# Reading a nanobody interface on the bacterial ribonuclease P protein

The target is the protein component of bacterial ribonuclease P, the enzyme that trims the 5′ leader from precursor tRNA. The site spans a helix, neighbouring strands and nearby loops, mixing hydrophobic side chains with polar and basic ones.

Target sequence: MLPKLHRLHQDQEIKSLTRAGQTFFLPQFIFKYQKNQEKISKFAFVVSTKVDKRAVARNLLKRRMRAVVKDLLPNLATGFSVLIIAKKQALELDFQAITKQFIFAFTKSKLYVNRPK

Starting nanobody (VHH) sequence: QVQLQESGGGLVQPGGSLRLSCAASGYTDDFFADNWVRQAPGEGREWVSGIFEALDSTYYADSVKGRFTIARDNVKNTLYLLMDSLKSDDTAVYYCARYSIYRNGGQGFDYWGQGTQVTVSS

Computed backbone of the complex, before any changes:
């Protein structure tokens, strides 16, 4: 489960991200991101009814996305707010496939870091 | 390209109600935010209300909270602003405006309507 400190939930910050954030596109996801004024990165996940009309299916996909980000947290840059929007094609992805796509997107956005112990 | 066309403006008495409509035509992408912006005579543009479709979330300026309701009919591709308890201060040209989340960075809105006049006077 993604820790509460890493959850982006302020409406004004989410609105700012959708309006003005930097964008990275994948066939299955849209990443919007910007620096925040905090020392930790925060994440929000969106699966609209355009992806699947059933709330149970949308919530299941959101949980997979959250679990992937939780696993990646030690390798992610700090101080960013990130909105990840699923597209319809994301329904076809299992956990490992989502992980590969997220690593690729974070790497290309310069948010993925290798940290030696 | 998206084209936006407002309608439903008019003259009402204080305390009255009005419903504005904004018909959208053309196709962009699946994700956007639709907004109402108004401009009173001699003043700058003031954001009134918005709806971010992907989050199913509505937002209001403090000056209109509790009196105005934004809604969207996705079947008709039409944005509404239901205005209740109108005051003289609500007199303005009302515009609908849209931005797409697919654009990389930026400020403002990608598409604007031509506006509809709302006048509140006794």
């Amino acid at each position: 489960m993604l820790p509460k400190l890493h959850r982006l939930h302020q409406d004004q910050e989410i609105k700012s991200l959708t309006r003005a954030g930097q964008t990275f596109f994948l066939p299955q996801f849209i990443f919007k991101y910007q620096k925040n004024q905090e020392k930790i990165s925060k994440f929000a996940f969106v699966v609209s009814t355009k992806v699947d009309k059933r709330a149970v299916a949308r919530n299941l996909l959101k949980r997979r996305m959250r679990a992937v980000v939780k696993d990646l947290l030690p390798n992610l840059a700090t101080g960013f707010s990130v909105l990840i929007i699923a597209k319809k094609q994301a329904l076809e992805l299992d956990f490992q496939a989502i992980t590969k796509q997220f690593i690729f997107a974070f790497t290309k956005s310069k948010l993925y870091v290798n940290r030696p112990k | 390209q998206v084209q936006l066309q407002e309608s439903g403006g008019g003259l009402v008495q204080p305390g009255g109600s009005l419903r504005l409509s904004c018909a959208a035509s053309g196709y962009t992408d699946d994700f956007f935010a639709d907004n109402w912006v108004r401009q009173a005579p001699g003043e700058g543009r003031e954001w009134v209300s918005g709806i971010f479709e992907a989050l199913d979330s509505t937002y209001y300026a403090d000056s209109v909270k509790g009196r105005f309701t934004i809604a969207r009919d996705n079947v008709k591709n039409t944005l509404y602003l239901l205005m209740d308890s109108l005051k003289s201060d609500d007199t303005a040209v009302y515009y609908c405006a849209r931005y797409s989340i697919y654009r990389n960075g930026g400020q403002g809105f990608d598409y604007w309507g031509q506006g509809t006049q709302v006048t509140v006077s006794s």

Numbering is sequential along each chain, not by an antibody scheme. All structures and outcomes here are computed predictions rather than measurements. Each mutant is made from, and compared with, the best design so far, called the reference.

## CDR2 and CDR3 around the target helix

The first mutant is p.Phe52Tyr + p.Gly106Asp. In the binder, CDR2's Phe52 rests on target Thr18, while CDR3's Gly106 only grazes target Arg19 and Ala20. Provided both substitutions are present, the binder's hold is predicted to loosen. No reliable pose emerges, so there are no new contacts to read. Burying an added hydroxyl or carboxylate could be costly, but the two effects cannot be separated.

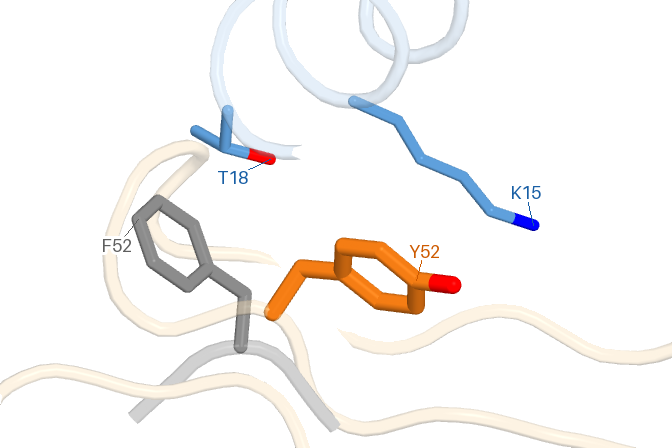
The p.Phe52Tyr substitution laid onto the reference pose, with the old side chain gray, the new one orange, and target Lys15 and Thr18 blue. Dashes in these pictures mark polar contacts in a single prediction; the description keeps to bonds found in a majority of the models.

Next, p.Gly105Leu replaces a CDR3 glycine whose backbone hydrogen-bonds to that of target Gly21. For this variant, the interface is predicted to bind worse, and the binder's placement is uncertain. Such a close approach between backbones may leave little room for leucine.

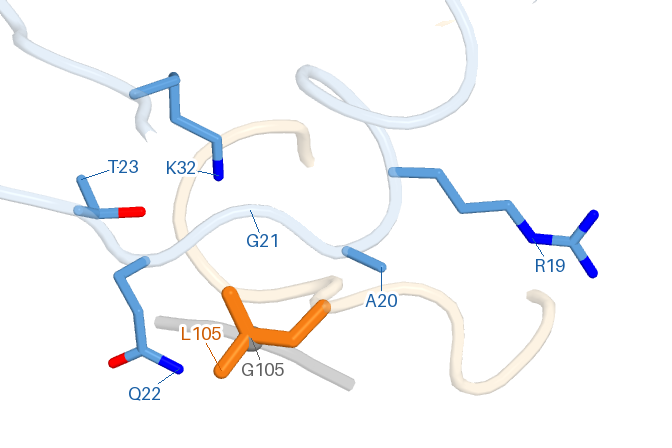
The p.Gly105Leu substitution laid onto the reference pose, with target Arg19 through Thr23 and Lys32.

In p.Tyr59Phe + p.Gly106Ala, the outgoing tyrosine lies against target Asp11, and the glycine skims target Arg19 and Ala20. Owing to this pair, the modelled complex strengthens greatly, and the mutant becomes the reference.

Phe59 keeps target Asp11 and adds Lys15, while binder Ala106 stays peripheral. Elsewhere, binder Phe52, Ala54 and Asp56 gain contacts with target Lys15, Ile85 and Ser48 respectively, and binder Phe31 leaves target Ile30 and Ile85. A ring without a hydroxyl may sit better along lysine's hydrocarbon stem, though neither substitution can take sole credit.

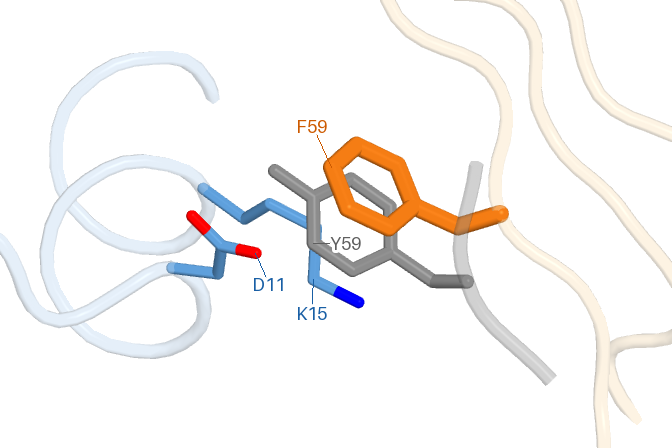
The p.Tyr59Phe substitution beside target Asp11 and Lys15.

With p.Ala54Ile + p.Ala106Gly, a methyl group touching target Ile85 is enlarged, and the residue brushing target Arg19 and Ala20 returns to glycine. Provided both changes are present, the hold is expected to tighten, so this is the new reference.

Ile54 touches target Thr18 as well as Ile85, binder Gly106 remains marginal, and binder Phe31 regains target Ile30. Isoleucine plausibly fills space between helix and strand, although its effect is not isolated. Phe59 and Ile54 carry forward in the binder, which evidently does not need Ala106 to outrank the start.

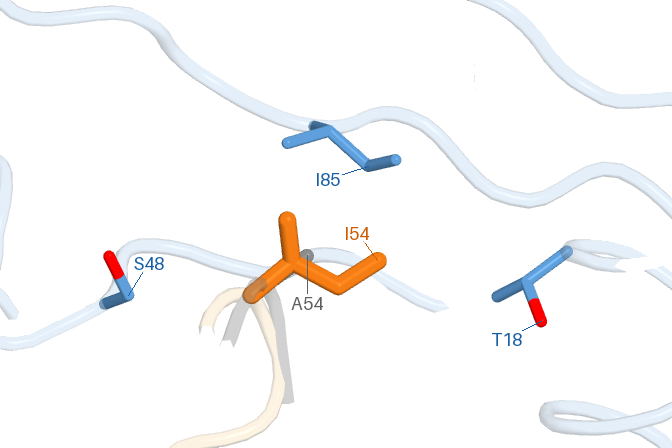
The p.Ala54Ile substitution among target Thr18, Ser48 and Ile85.

The mutant p.Tyr99Asn + p.Ile101Val shortens two CDR3 side chains. Tyr99 hydrogen-bonds to target Thr18 and lies against it and Arg19. Binder Ile101 touches target Thr18 and Ile30, and its backbone bonds to target Lys32. For this variant, predicted binding is far worse, with no dependable pose. The smaller residues probably cover the helix less well, but either could be responsible.

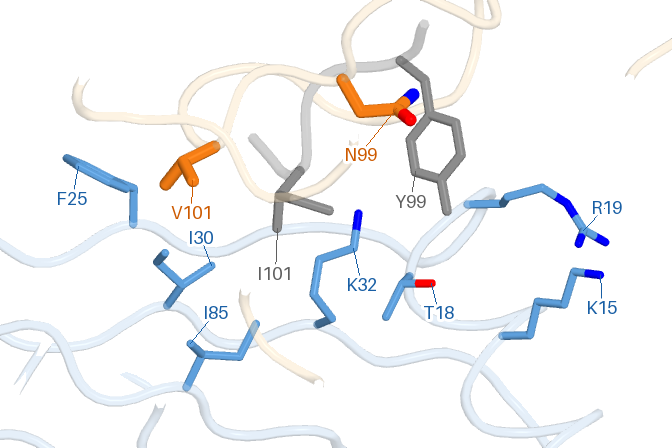
The p.Tyr99Asn + p.Ile101Val pair with target residues including Thr18, Arg19, Ile30 and Lys32.

On its own, p.Phe52Ile replaces a ring that now leans on target Lys15. Owing to this substitution, the complex is predicted to strengthen, and Ile52 joins the reference. The new side chain sits against target Thr18 instead. A compact, branched hydrophobe seems to fit this helix face better than an aromatic ring, which is also consistent with the earlier tyrosine mutant.

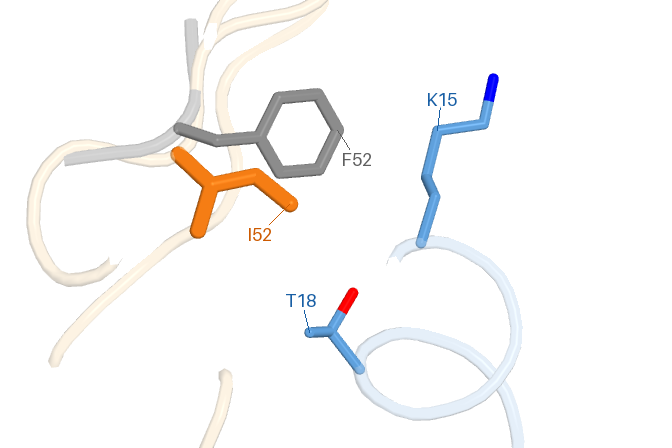
The p.Phe52Ile substitution beside target Lys15 and Thr18.

## CDR3 where the helix meets the strands

With p.Tyr99Trp, a larger ring replaces the phenol that covers target Thr18 and Arg19 and bonds to the threonine. Provided tryptophan is present, the predicted hold loosens sharply. No trustworthy arrangement is found for the complex. Aromatic character alone appears insufficient, perhaps because the indole is too wide and lacks tyrosine's hydroxyl.

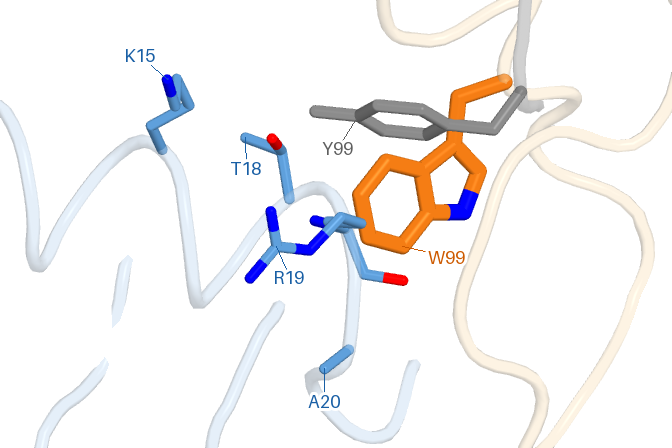
The p.Tyr99Trp substitution laid onto the reference pose, with target Lys15, Thr18, Arg19 and Ala20.

In p.Ile101Trp + p.Arg103Glu, the outgoing isoleucine sits between target Thr18 and Ile30 and makes a backbone bond to Lys32. The binder's arginine lies along target Arg19, hydrogen-bonds to that residue's backbone, and uses its own backbone to bond with target Thr23 and Lys32.

For this variant, the interface is computed to bind far worse, and its geometry is unresolved. Tryptophan may crowd the site, while glutamate cannot donate arginine's side-chain hydrogen bond. Either could outweigh any attraction between an acid and this basic surface.

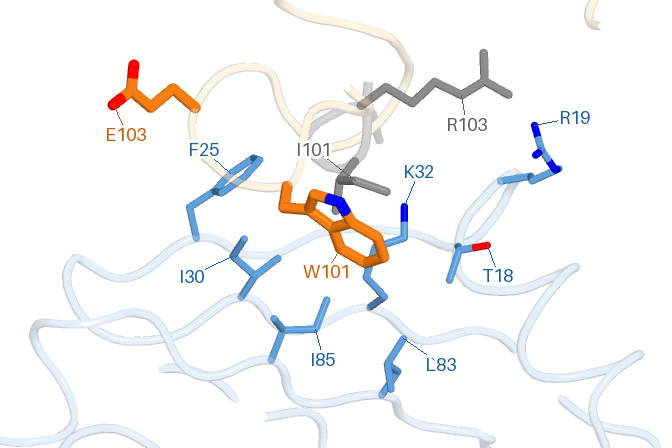
The p.Ile101Trp + p.Arg103Glu pair with target residues including Thr18, Arg19, Ile30 and Lys32.

The substitution p.Gly105Ile revisits the backbone link to target Gly21. Owing to it, the modelled complex weakens greatly and has no well-defined pose. Leucine and isoleucine both fare poorly here, suggesting either tight space or a loop conformation that glycine adopts most easily.

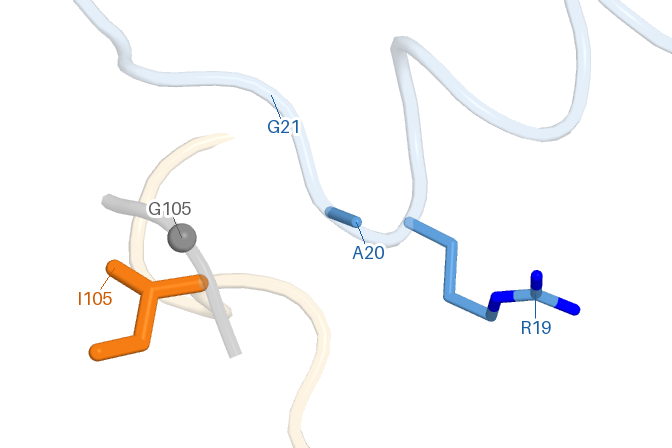
The p.Gly105Ile substitution laid onto the reference pose, with target Arg19, Ala20 and Gly21.

## The strand surface and its flanking loops

The pair p.Phe31Val + p.Asp56Glu spans CDR1 and CDR2. Binder Phe31 contacts target Ile30 and Lys87. Binder Asp56 nestles against target Ser48 and Thr49, hydrogen-bonding to the threonine's backbone and side chain. Provided both substitutions are present, the hold is expected to loosen.

Neither new residue keeps a lasting contact. Binder Ile52 picks up target Lys15, but binder Ile54, Ile101 and Tyr102 lose their links to target Ile85, Ile30 and Lys87 respectively. Valine may be too short to reach, and glutamate's extra methylene may misplace the carboxylate despite conserving its charge.

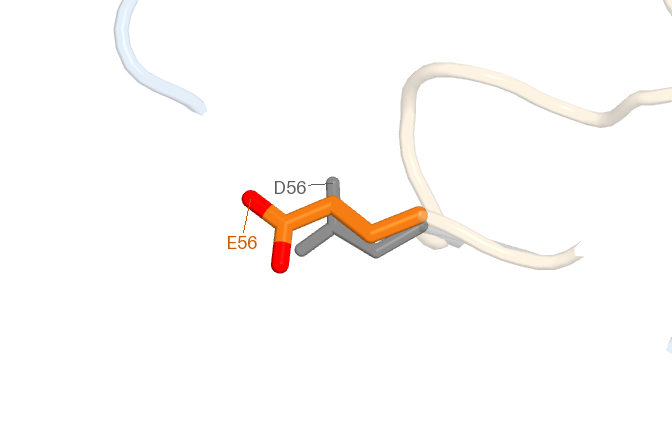
The p.Asp56Glu substitution, with the old binder laid onto the new pose and no target residue near enough to draw.

In p.Tyr102Arg + p.Asn104Thr, the original tyrosine lies on target Phe25 and Ile30 and hydrogen-bonds to Lys87. The binder's asparagine touches target Gln22 and bonds to the backbone of target Thr23. For this variant, predicted binding is much worse, and no pose is convincing. Arginine would bring positive charge to a hydrophobic patch beside a lysine, and threonine may not reach asparagine's partner, but both explanations are inferences.

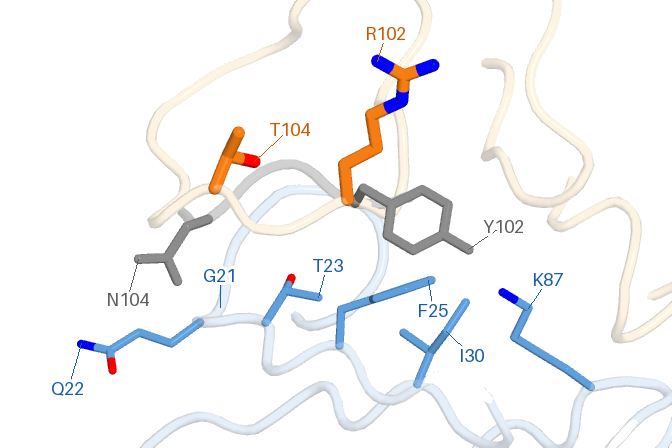
The p.Tyr102Arg + p.Asn104Thr pair with target residues including Gln22, Thr23, Phe25, Ile30 and Lys87.

The single substitution p.Leu55Phe enlarges a CDR2 residue seated on target Val46 and Ile85. Owing to this change, the complex is predicted to weaken severely.

Phe55 touches target Ile14, Val46 and Leu83. Binder Phe31 gains target Ser48 and Lys50, and binder Ile52 gains target Lys15. However, binder Asp56 loses its contact with target Ser48 and its hydrogen bonds to Thr49. The ring probably shifts CDR2 out of register, so new hydrophobic contacts need not mean a better fit.

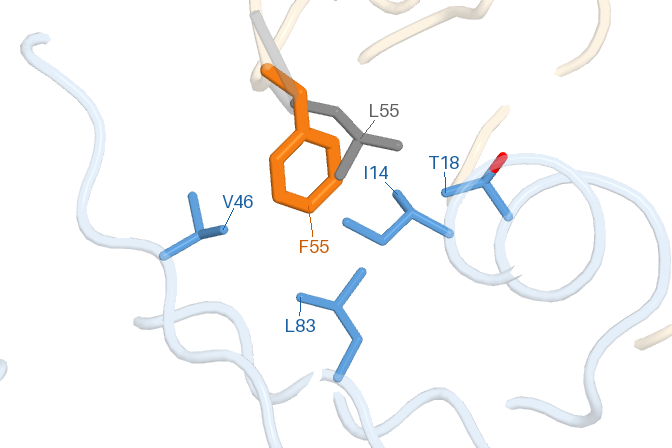
The p.Leu55Phe substitution, with the old binder laid onto the new pose, beside target Ile14, Thr18, Val46 and Leu83.

## Polar contacts across the site

With p.Tyr99Glu, an acid replaces the ring that rests on target Thr18 and Arg19. Provided glutamate is present, the computed hold loosens greatly, and the binder cannot be placed with confidence. Any pairing with the target's arginine apparently fails to replace the phenol's packing and hydrogen bond.

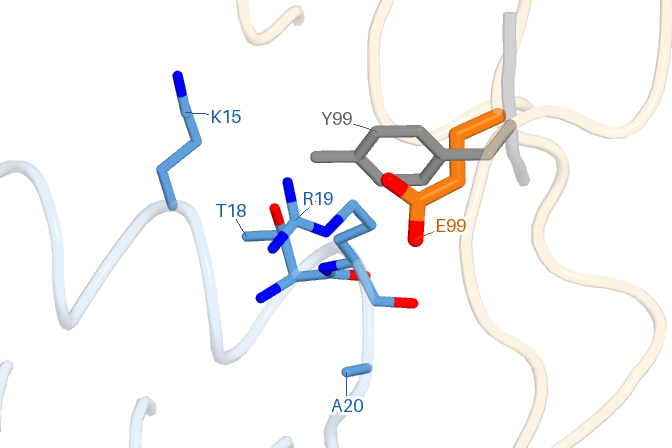
The p.Tyr99Glu substitution laid onto the reference pose, with target Lys15, Thr18, Arg19 and Ala20.

The mutant p.Asp56Thr + p.Tyr99Val changes that same tyrosine along with the aspartate bonded to target Thr49. For this variant, the interface is predicted to bind far worse.

Binder Thr56 finds no stable partner, and Val99 retains only target Arg19. Binder Ile101 trades packing against target Ile30 for Lys32, binder Asn104 adds packing against target Thr23, and binder Arg103 no longer rests on target Arg19. Lost hydrogen bonds at both substituted positions probably contribute, in unknown shares.

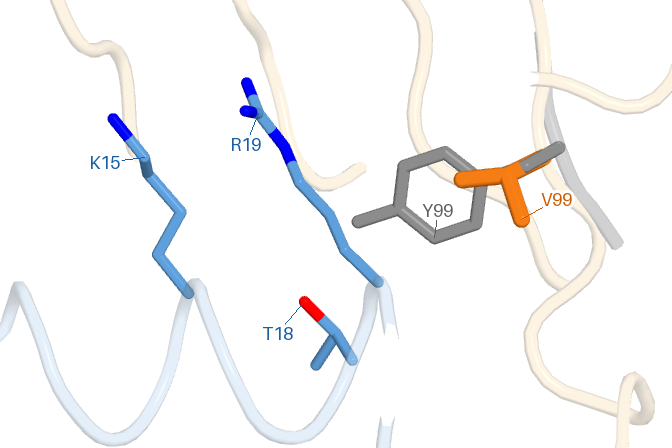
The p.Tyr99Val substitution beside target Lys15, Thr18 and Arg19.

In p.Glu53Thr, the outgoing CDR2 glutamate forms a salt bridge with target Lys50. With this substitution, the modelled complex stays about as strong as before, and the reference is unchanged. Thr53 still touches that lysine, while binder Ile54 gains a contact and Asp56 a hydrogen bond with target Ser48. These may compensate, or the salt bridge may contribute little because water competes for both charges.

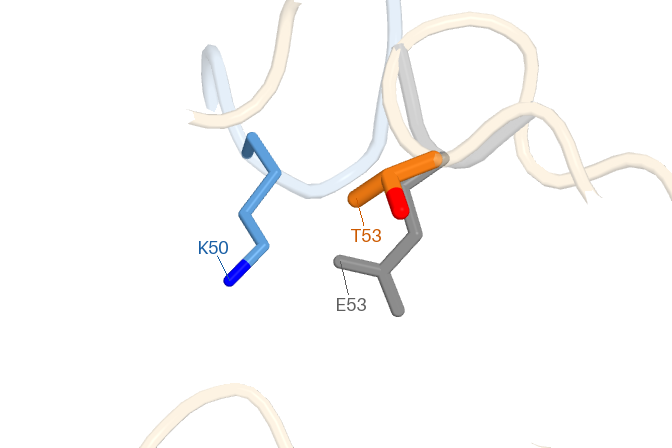
The p.Glu53Thr substitution beside target Lys50.

The pair p.Asp56Leu + p.Asn104Gln alters the aspartate against target Ser48 and Thr49 and the asparagine against target Gln22 and Thr23. Provided both are present, the hold is predicted to loosen greatly.

Binder Leu56 makes no persistent contact, whereas Gln104 keeps the bond to target Thr23's backbone and rests on that residue. Binder Ile52 gains target Lys15, but binder Ile101 and Tyr102 lose target Ile30 and Lys87 respectively. Leucine's inability to form side-chain hydrogen bonds is a plausible cause, though the longer glutamine could also disturb CDR3.

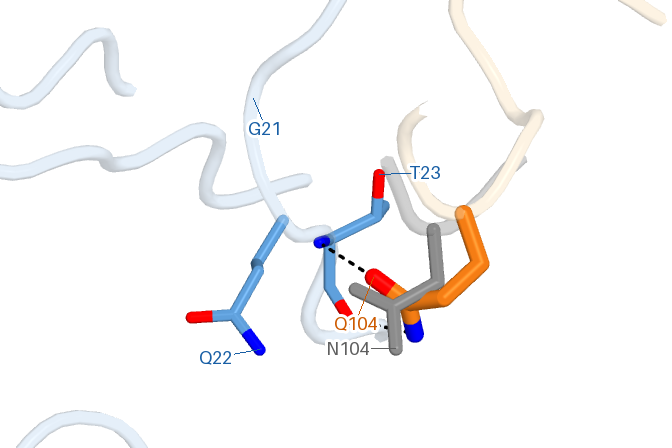
The p.Asn104Gln substitution beside target Gly21, Gln22 and Thr23.

## The whole interface

The best design overall carries p.Phe52Ile + p.Ala54Ile + p.Tyr59Phe. It has a confidently modelled interface and is predicted to bind far better than the start.

Its sequence: QVQLQESGGGLVQPGGSLRLSCAASGYTDDFFADNWVRQAPGEGREWVSGIIEILDSTFYADSVKGRFTIARDNVKNTLYLLMDSLKSDDTAVYYCARYSIYRNGGQGFDYWGQGTQVTVSS

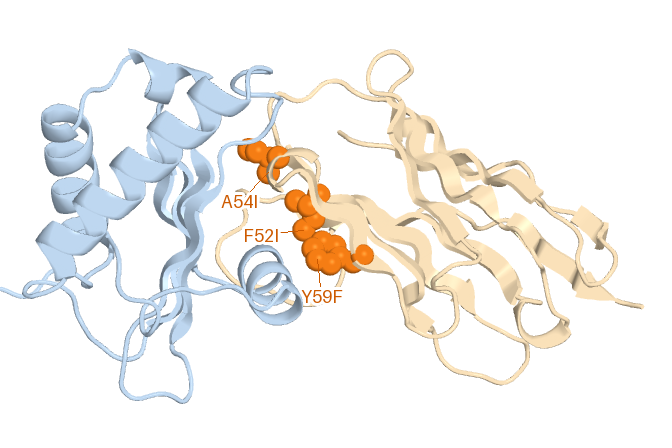
The whole complex, with the target pale blue, the binder pale orange, and side chains that differ from the start as orange spheres.

In CDR2, the predictions favor closely fitted hydrophobes: Ile52 on target Thr18, Ile54 and Leu55 on the target's Val46/Ile85 patch, and Phe59 along target Asp11 and Lys15. They also favor a short hydrogen-bond acceptor, Asp56, facing target Thr49, and CDR1's Phe31 over target Ile30 and Lys87. Binder position 53 accepts either glutamate or threonine.

In CDR3, they favor Tyr99's phenol on the target helix, aliphatic Ile101 and aromatic Tyr102 around target Ile30, and hydrogen bonds from binder Arg103, Asn104 and Gly105 to the target's backbone. The evidence is most direct at binder positions 52, 53, 55, 99 and 105, since the others change only in pairs.

On these predictions, avoid aromatic bulk at binder positions 52 and 55, large side chains at 105, replacements for Tyr99, and changes that pull Asp56 off its target loop. Shape and hydrogen-bond geometry look like better guides here than adding negative charge to match a basic target.